User: A helix tyrosine lies in the patch where a nanobody is modelled on its target, a Macrococcus YdcF family protein.
Target: MRNNYLSEFIFIEHIPEPADIILIPGSTEIALAKKALELYRKRYADCILISGGYNKKLAYKQTEAGFLAEYLYENGISPSAIYLDHFAQNTQQNAEFSKNICNKNNLGIKKVIIICKNYHAKRVILSYQKYFCNDCKFIIIPVVDSRNISKSTWESTDKGKALVYSEIEKIKKYFNQYPNC
Starting nanobody: QVQLVESGGGSVQAGGSLRLSCAASGQKYRFRYMGWFRQAPGKEREGVAALNTESGTTYYADSVKGRFTVSLDNAKNTVYLQMNSLKPEDTALYYCAAFHGNVDEPLLPFFYSYWGQGTQVTVSA

This is the structural model for those sequences.
């Protein structure tokens, strides 16, 4: 029997529906921006907020937010539709600084789409719930990153197991939550 | 393909002037911020001057205030740096940089996504 409880705990996915904003906790993973472009073109939201600070792995030593935003600009999304947090260095700060930008711009947020790496989904939800309103509806739209880890395949590789177990340990440490069973 | 091409560098004696140009091409939207940065040998890249292309607001490092002027020709998509009263400590490789989105601190280089190759400015005593 597969370890279904860990998979269901970590890999959260929802069906897209119209929302007030698309939120992106940044990384260097371009698949995040590609999914945002798709959903924006389909009119799932009228604005996008990208959060992610300096990352020395990027070719121009730029922020993750700037890197992902440039893909969207080059593909025809107006800069007026995109909000940026250039400072976050971890998932908690992605959530906190994104909320601060929403407040600064008087964005009334009740329903949000969050685009994230699939194995990060649970920790992303828990982090964003801490800073966004209690009655906010979160629609999680995961992407497969360059590591090609999925809900169905993570147990078959050492890399997949390491990533998922690392996420479980962080969730225990920061949120005191545990998989059922 | 977005390209930024600097020109106008060279050698000048202290007290002299130079005008740098940076021609932008290939962008789908106007850059909201454009700026000039410099790097002397053994030093980190530092902001010199920048402007918000929508508001016209300009930003200058303290070391160049009153001597350097940044300006924009919208019709040519070209940003300029007029450098007057040049000093030997202004000697550096000067880079143009640009970004489409908002920038919280316009003189910090990590806010910018596009960079030119640089143009050398050498100021002799």
């Amino acid at each position: 029997m597969r370890n279904n409880y860990l998979s269901e705990f970590i890999f959260i996915e929802h069906i897209p529906e119209p929302a007030d904003i698309i939120l992106i906790p940044g990384s260097t993973e371009i698949a995040l921006a590609k999914k945002a472009l798709e959903l924006y073109r389909k009119r799932y939201a009228d604005c996008i907020l990208i959060s992610g600070g300096y990352n020395k792995k990027l070719a121009y030593k730029q922020t993750e937010a700037g890197f992902l935003a440039e893909y969207l600009y080059e593909n025809g999304i107006s800069p007026s539709a995109i909000y940026l947090d250039h400072f976050a260095q971890n998932t908690q700060q992605n959530a906190e600084f994104s909320k601060n930008i929403c407040n600064k711009n008087n964005l009334g947020i009740k329903k949000v789409i969050i685009i994230c790496k699939n194995y990060h989904a649970k920790r992303v939800i828990l982090s964003y719930q801490k800073y966004f309103c209690n009655d906010c509806k979160f629609i999680i739209i995961p992407v497969v990153d360059s590591r090609n880890i999925s809900k169905s395949t993570w147990e078959s590789t050492d890399k997949g197991k390491a990533l998922v177990y690392s996420e479980i340990e962080k969730i225990k440490k920061y949120f005191n939550q545990y998989p059922n069973c | 393909q977005v390209q930024l091409v600097e020109s106008g560098g060279g050698s000048v004696q202290a007290g002299g002037s130079l005008r740098l140009s940076c021609a932008a091409s290939g962008q789908k939207y106007r850059f909201r911020y454009m700026g000039w940065f410099r790097q002397a040998p053994g030093k980190e890249r530092e902001g010199v001057a920048a402007l918000n292309t929508e508001s016209g607001t300009t930003y200058y490092a303290d070391s160049v205030k009153g001597r350097f002027t940044v300006s924009l020709d919208n019709a040519k998509n070209t940003v300029y740096l007029q450098m007057n009263s040049l000093k030997p400590e202004d000697t550096a490789l000067y880079y143009c940089a640009a970004f489409h989105g908002n920038v919280d601190e316009p003189l910090l280089p990590f806010f910018y996504s596009y960079w030119g190759q640089g143009t050398q400015v050498t100021v002799s005593a």
What touches that tyrosine?

Advisor: Binder F99 and H100, both in CDR3, lie against target Y73. Structures and outcomes here are all model predictions, untested by experiment. Positions are numbered sequentially along each chain, and each candidate is compared with the template, the best design so far.

User: Does D104→Y/Y112→F/S113→L leave predicted binding better or worse?

Advisor: Far worse. In CDR3, D104 touches target F87, Y112 grazes Q62, and S113 hydrogen-bonds to Q62 beside E70. Leucine cannot make that bond, but the candidate has no reliable pose to confirm a cause.

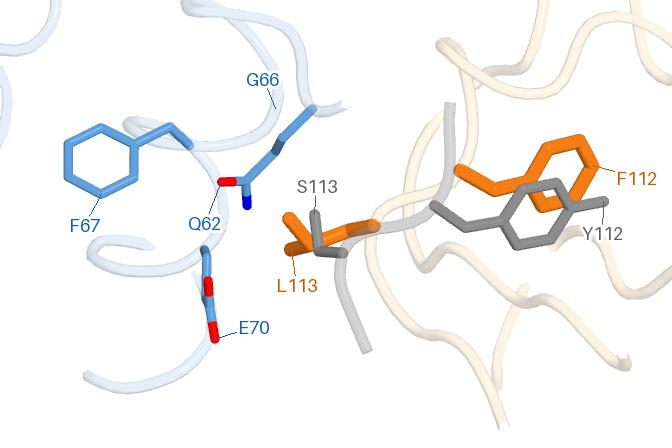
S113→L/Y112→F near target Q62 and E70, with old side chains gray, new ones orange and target residues blue. Only one of the repeated predictions is pictured each time, with dashes for its possible hydrogen bonds; the discussion ignores those that don't recur across predictions.

User: True or false: H100→V/F110→I weakens binding.

Advisor: True, as predicted. Valine gives up histidine's hydrogen bond to target E70, while isoleucine replaces a CDR3 ring resting on target Y54 and T63. The pose is uncertain, and either could be responsible.

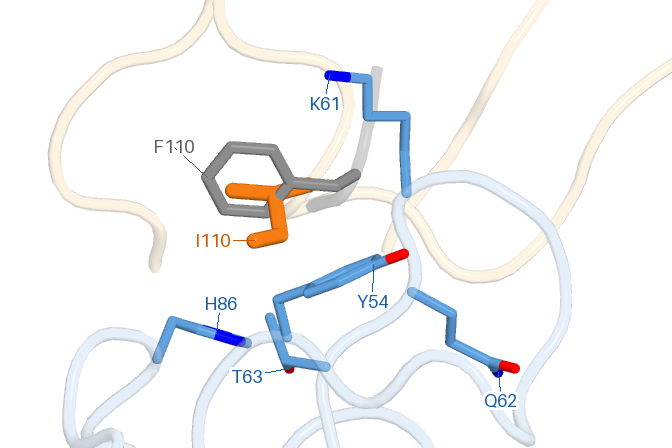
F110→I near target Y54 and T63.

User: Would S113→N strengthen the grip?

Advisor: No, the predicted grip is much weaker, with no dependable pose. Asparagine can also hydrogen-bond, so serine's small size probably matters between target Q62 and E70.

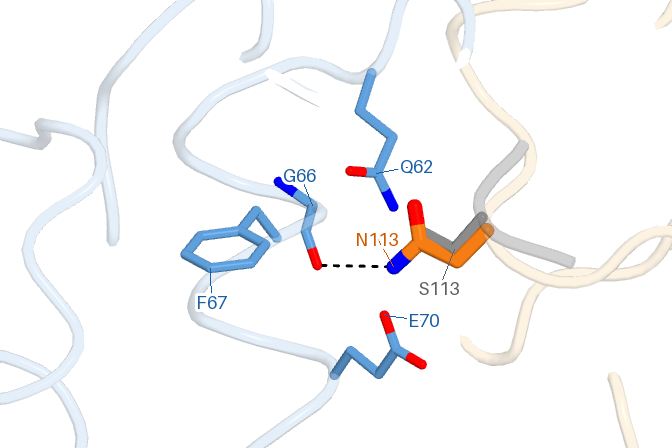
S113→N near target Q62 and E70.

User: How does H100→K/N102→E/S113→L affect affinity?

Advisor: Predicted affinity falls sharply. Lysine could in principle pair with target E70, and CDR3's N102 bonds to target H86 through its backbone, which glutamate retains. Losing S113 may be enough, though no trustworthy pose emerges.

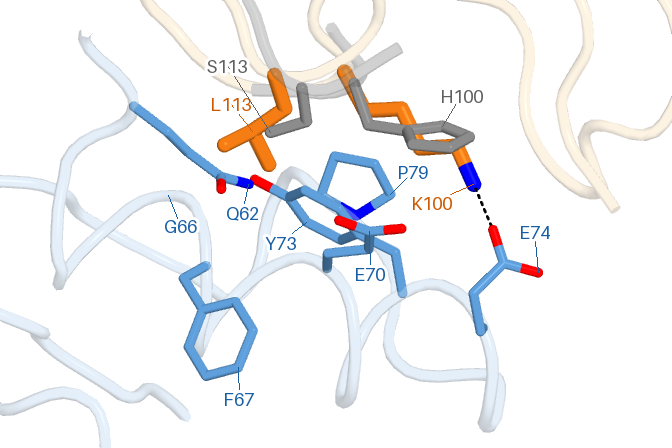
H100→K/S113→L near target Q62, E70 and Y73.

User: Would one expect Y29→R/F111→Y to bind less well?

Advisor: Yes, weaker binding is expected. CDR1's Y29 covers target G76 through P79, and CDR3's F111 meets target H86 and F87. Added polarity may suit these ring contacts poorly, but the pose is unresolved.

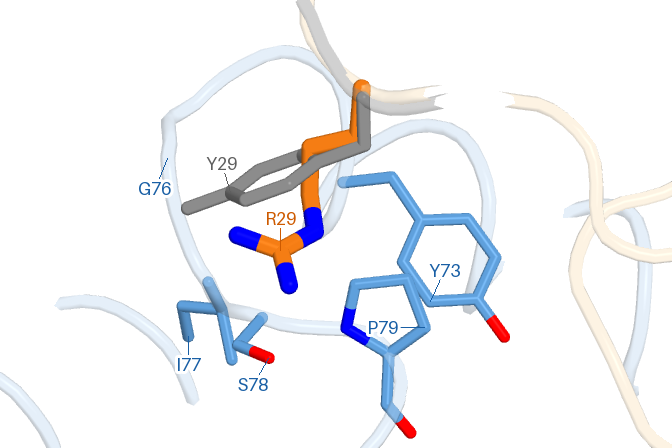
Y29→R, laid onto the template's pose, near target G76 through P79.

User: Is R32→L/D104→R/S113→K enhancing, neutral or detrimental?

Advisor: Strongly detrimental, by prediction. CDR1's R32 only brushes target P79, the charge beside target F87 is reversed, and a long lysine replaces the serine. Without a settled pose, their effects cannot be separated.

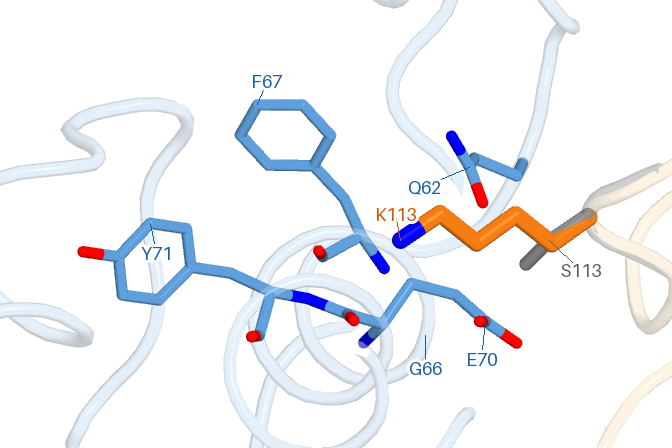
S113→K, laid onto the template's pose, near target Q62 and E70.

User: Is binding better or worse with F99→E/G101→D?

Advisor: Far worse in the model, which finds no convincing pose. F99 nestles among target G66, E70, Y73, L84 and H86, and neighboring G101 skims Y73. Two carboxylates likely fit badly on this largely nonpolar surface near acidic E70.

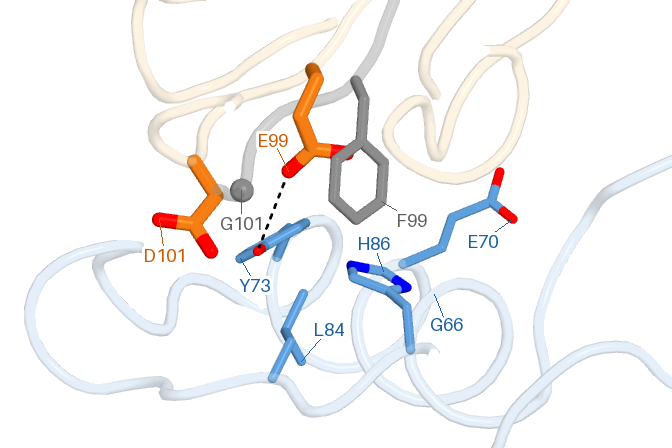
F99→E/G101→D near target E70, Y73 and L84.

User: True or false: K28→R/F99→D/S113→G makes a weaker binder.

Advisor: True, much weaker by prediction, and its placement is unclear. CDR1's K28 bonds to the backbone of target E74, as arginine might. Removing the F99 ring and S113 hydroxyl seems the likelier cost.

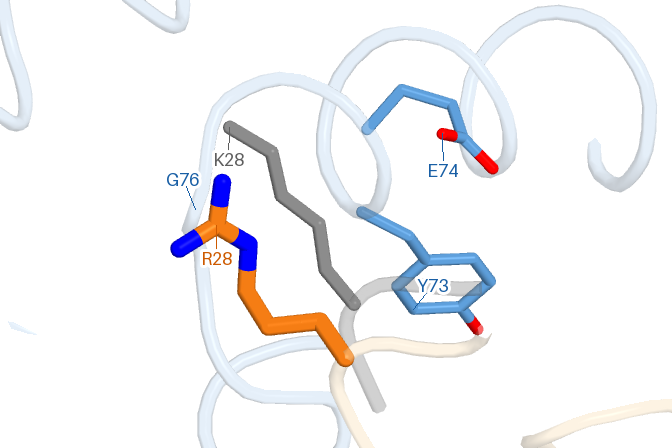
K28→R near target Y73 and E74.

User: Would Y29→F tighten the hold?

Advisor: Yes, the predicted hold tightens. The hydrogen bond to target G76's backbone goes, but the ring still covers G76 through P79 and now reaches Y73. Packing apparently matters more here than the hydroxyl. This becomes the template.

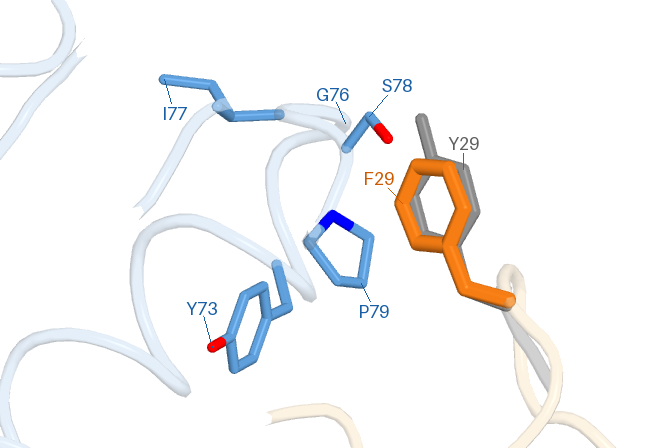
Y29→F near target Y73 and G76 through P79.

User: What does T53→S/H100→Y/E105→Y do to affinity?

Advisor: Computed affinity increases. Y100 gives up histidine's bond to target E70 and lies against Y73 and P79, while CDR3's previously unengaged position 105 now meets target F87. CDR2's position 53 makes no lasting contact either way. Binder K28 loses its hydrogen bond, and F99 and S113 leave target E70. The added aromatic packing plausibly outweighs these losses, and all three substitutions carry forward.

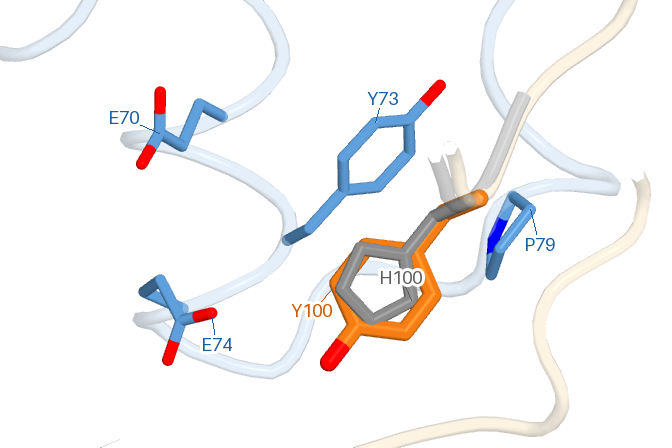
H100→Y near target E70, Y73 and P79.

User: Should one anticipate weaker binding from L108→E/F110→I?

Advisor: No, better binding is anticipated. I110 keeps target Y54 and T63 and adds Y60 and Q62, though its backbone bond to T63 goes. Binder F111 also gains T63, while position 108 stays clear of the target. F110→I fared worse alongside H100→V, so context seems to matter. Both substitutions join the template.

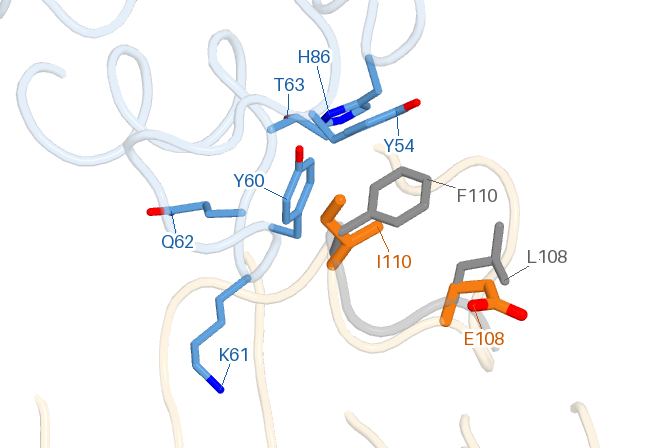
L108→E/F110→I near target Y54, Y60, Q62 and T63.

User: How would you classify E108→L/F111→V/S113→N?

Advisor: Predicted to be severely detrimental. L108 reaches target F87, but V111 loses T63 and F87, keeping only H86. N113 bonds to target G66's backbone instead of Q62. Binder F99 loses G66 and Y73, and N102 its bond to H86. A new salt bridge from binder D104 to target K104 apparently cannot compensate.

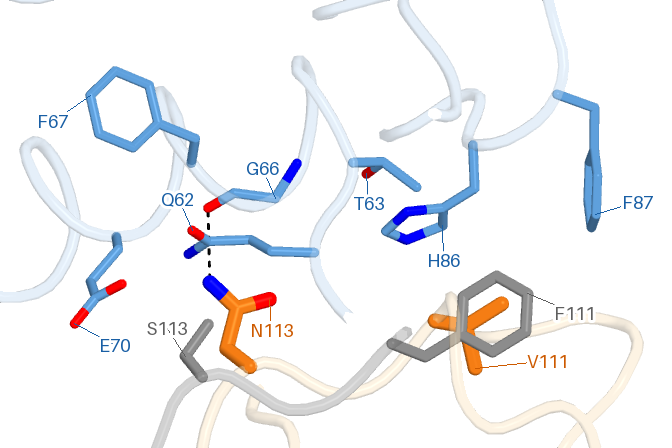
F111→V/S113→N near target Q62, G66, H86 and F87.

User: Does G101→T improve or worsen binding?

Advisor: It greatly worsens predicted binding. Threonine only grazes target Y73, P79 and L84. Although binder I110 regains its backbone bond to T63, F99 slips off G66 and Y73, and N102's bond to H86 breaks. Glycine probably allows a loop shape that seats both neighbors.

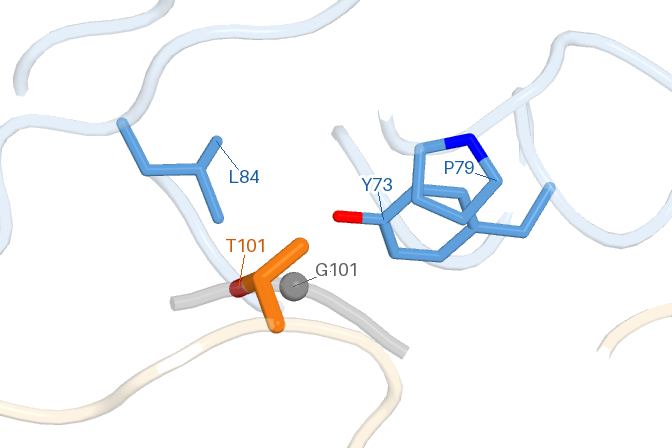
G101→T near target Y73, P79 and L84.

User: True or false: F99→D/G101→T/N102→P loosens binding.

Advisor: True, drastically so in the prediction. D99 and P102 make no stable contact, and T101 merely skims target Y73 and P79. Proline lacks a backbone NH and may distort the loop. Binder D104, I110 and F111 also shed contacts, while framework E44 and R45 pick up target K61 and Y60, suggesting a shifted pose.

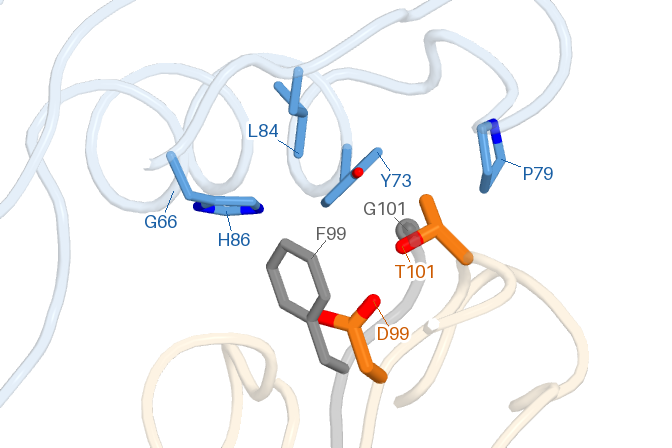
F99→D/G101→T near target Y73, L84 and H86.

User: Would F29→E/Y100→F/I110→P strengthen the grip?

Advisor: No, the modelled grip is far weaker, with no credible pose. Glutamate puts charge where a ring meets target Y73 and P79, and proline constrains the backbone beside target T63. Y100→F removes only a hydroxyl, but its own effect is unknown.

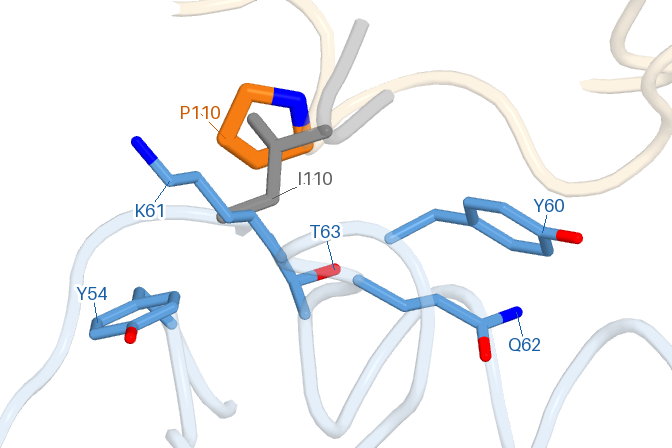
I110→P near target Y54, Y60 and T63.

User: Which design comes out best?

Advisor: The one carrying Y29→F/T53→S/H100→Y/E105→Y/L108→E/F110→I, predicted to bind far better than the start, with a confidently modelled interface.
Sequence: QVQLVESGGGSVQAGGSLRLSCAASGQKFRFRYMGWFRQAPGKEREGVAALNSESGTTYYADSVKGRFTVSLDNAKNTVYLQMNSLKPEDTALYYCAAFYGNVDYPLEPIFYSYWGQGTQVTVSA

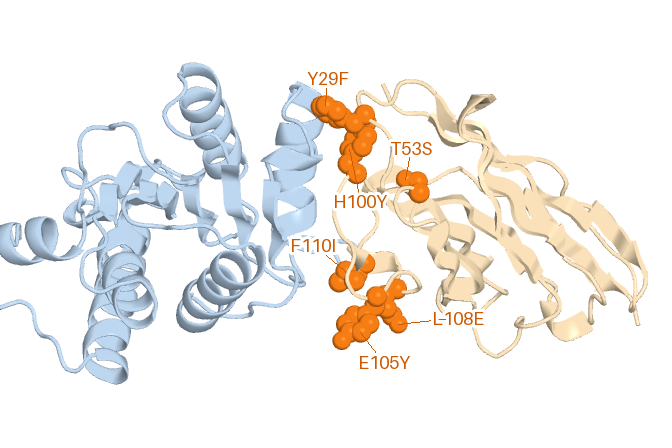
The final complex, target pale blue and binder pale orange, with changed side chains as orange spheres.

User: What does this target want from a binder?

Advisor: The predictions favor aromatic rings at binder 29, 99 and 100 around target Y73, and at 105 and 111 against target F87. Isoleucine at 110 fits beside target Y54 and Y60, though substitutions at 100, 105 and 110 only helped in combination. Polar anchors complete the interface: binder S113 to Q62, Y114 to E74, and the N102 backbone to H86.

The clearest preferences, from single substitutions, are phenylalanine over tyrosine at 29, and keeping G101 and S113. With less certainty, the predictions argue against charge at 29 or 99, a smaller side chain at 111, and proline at 102 or 110.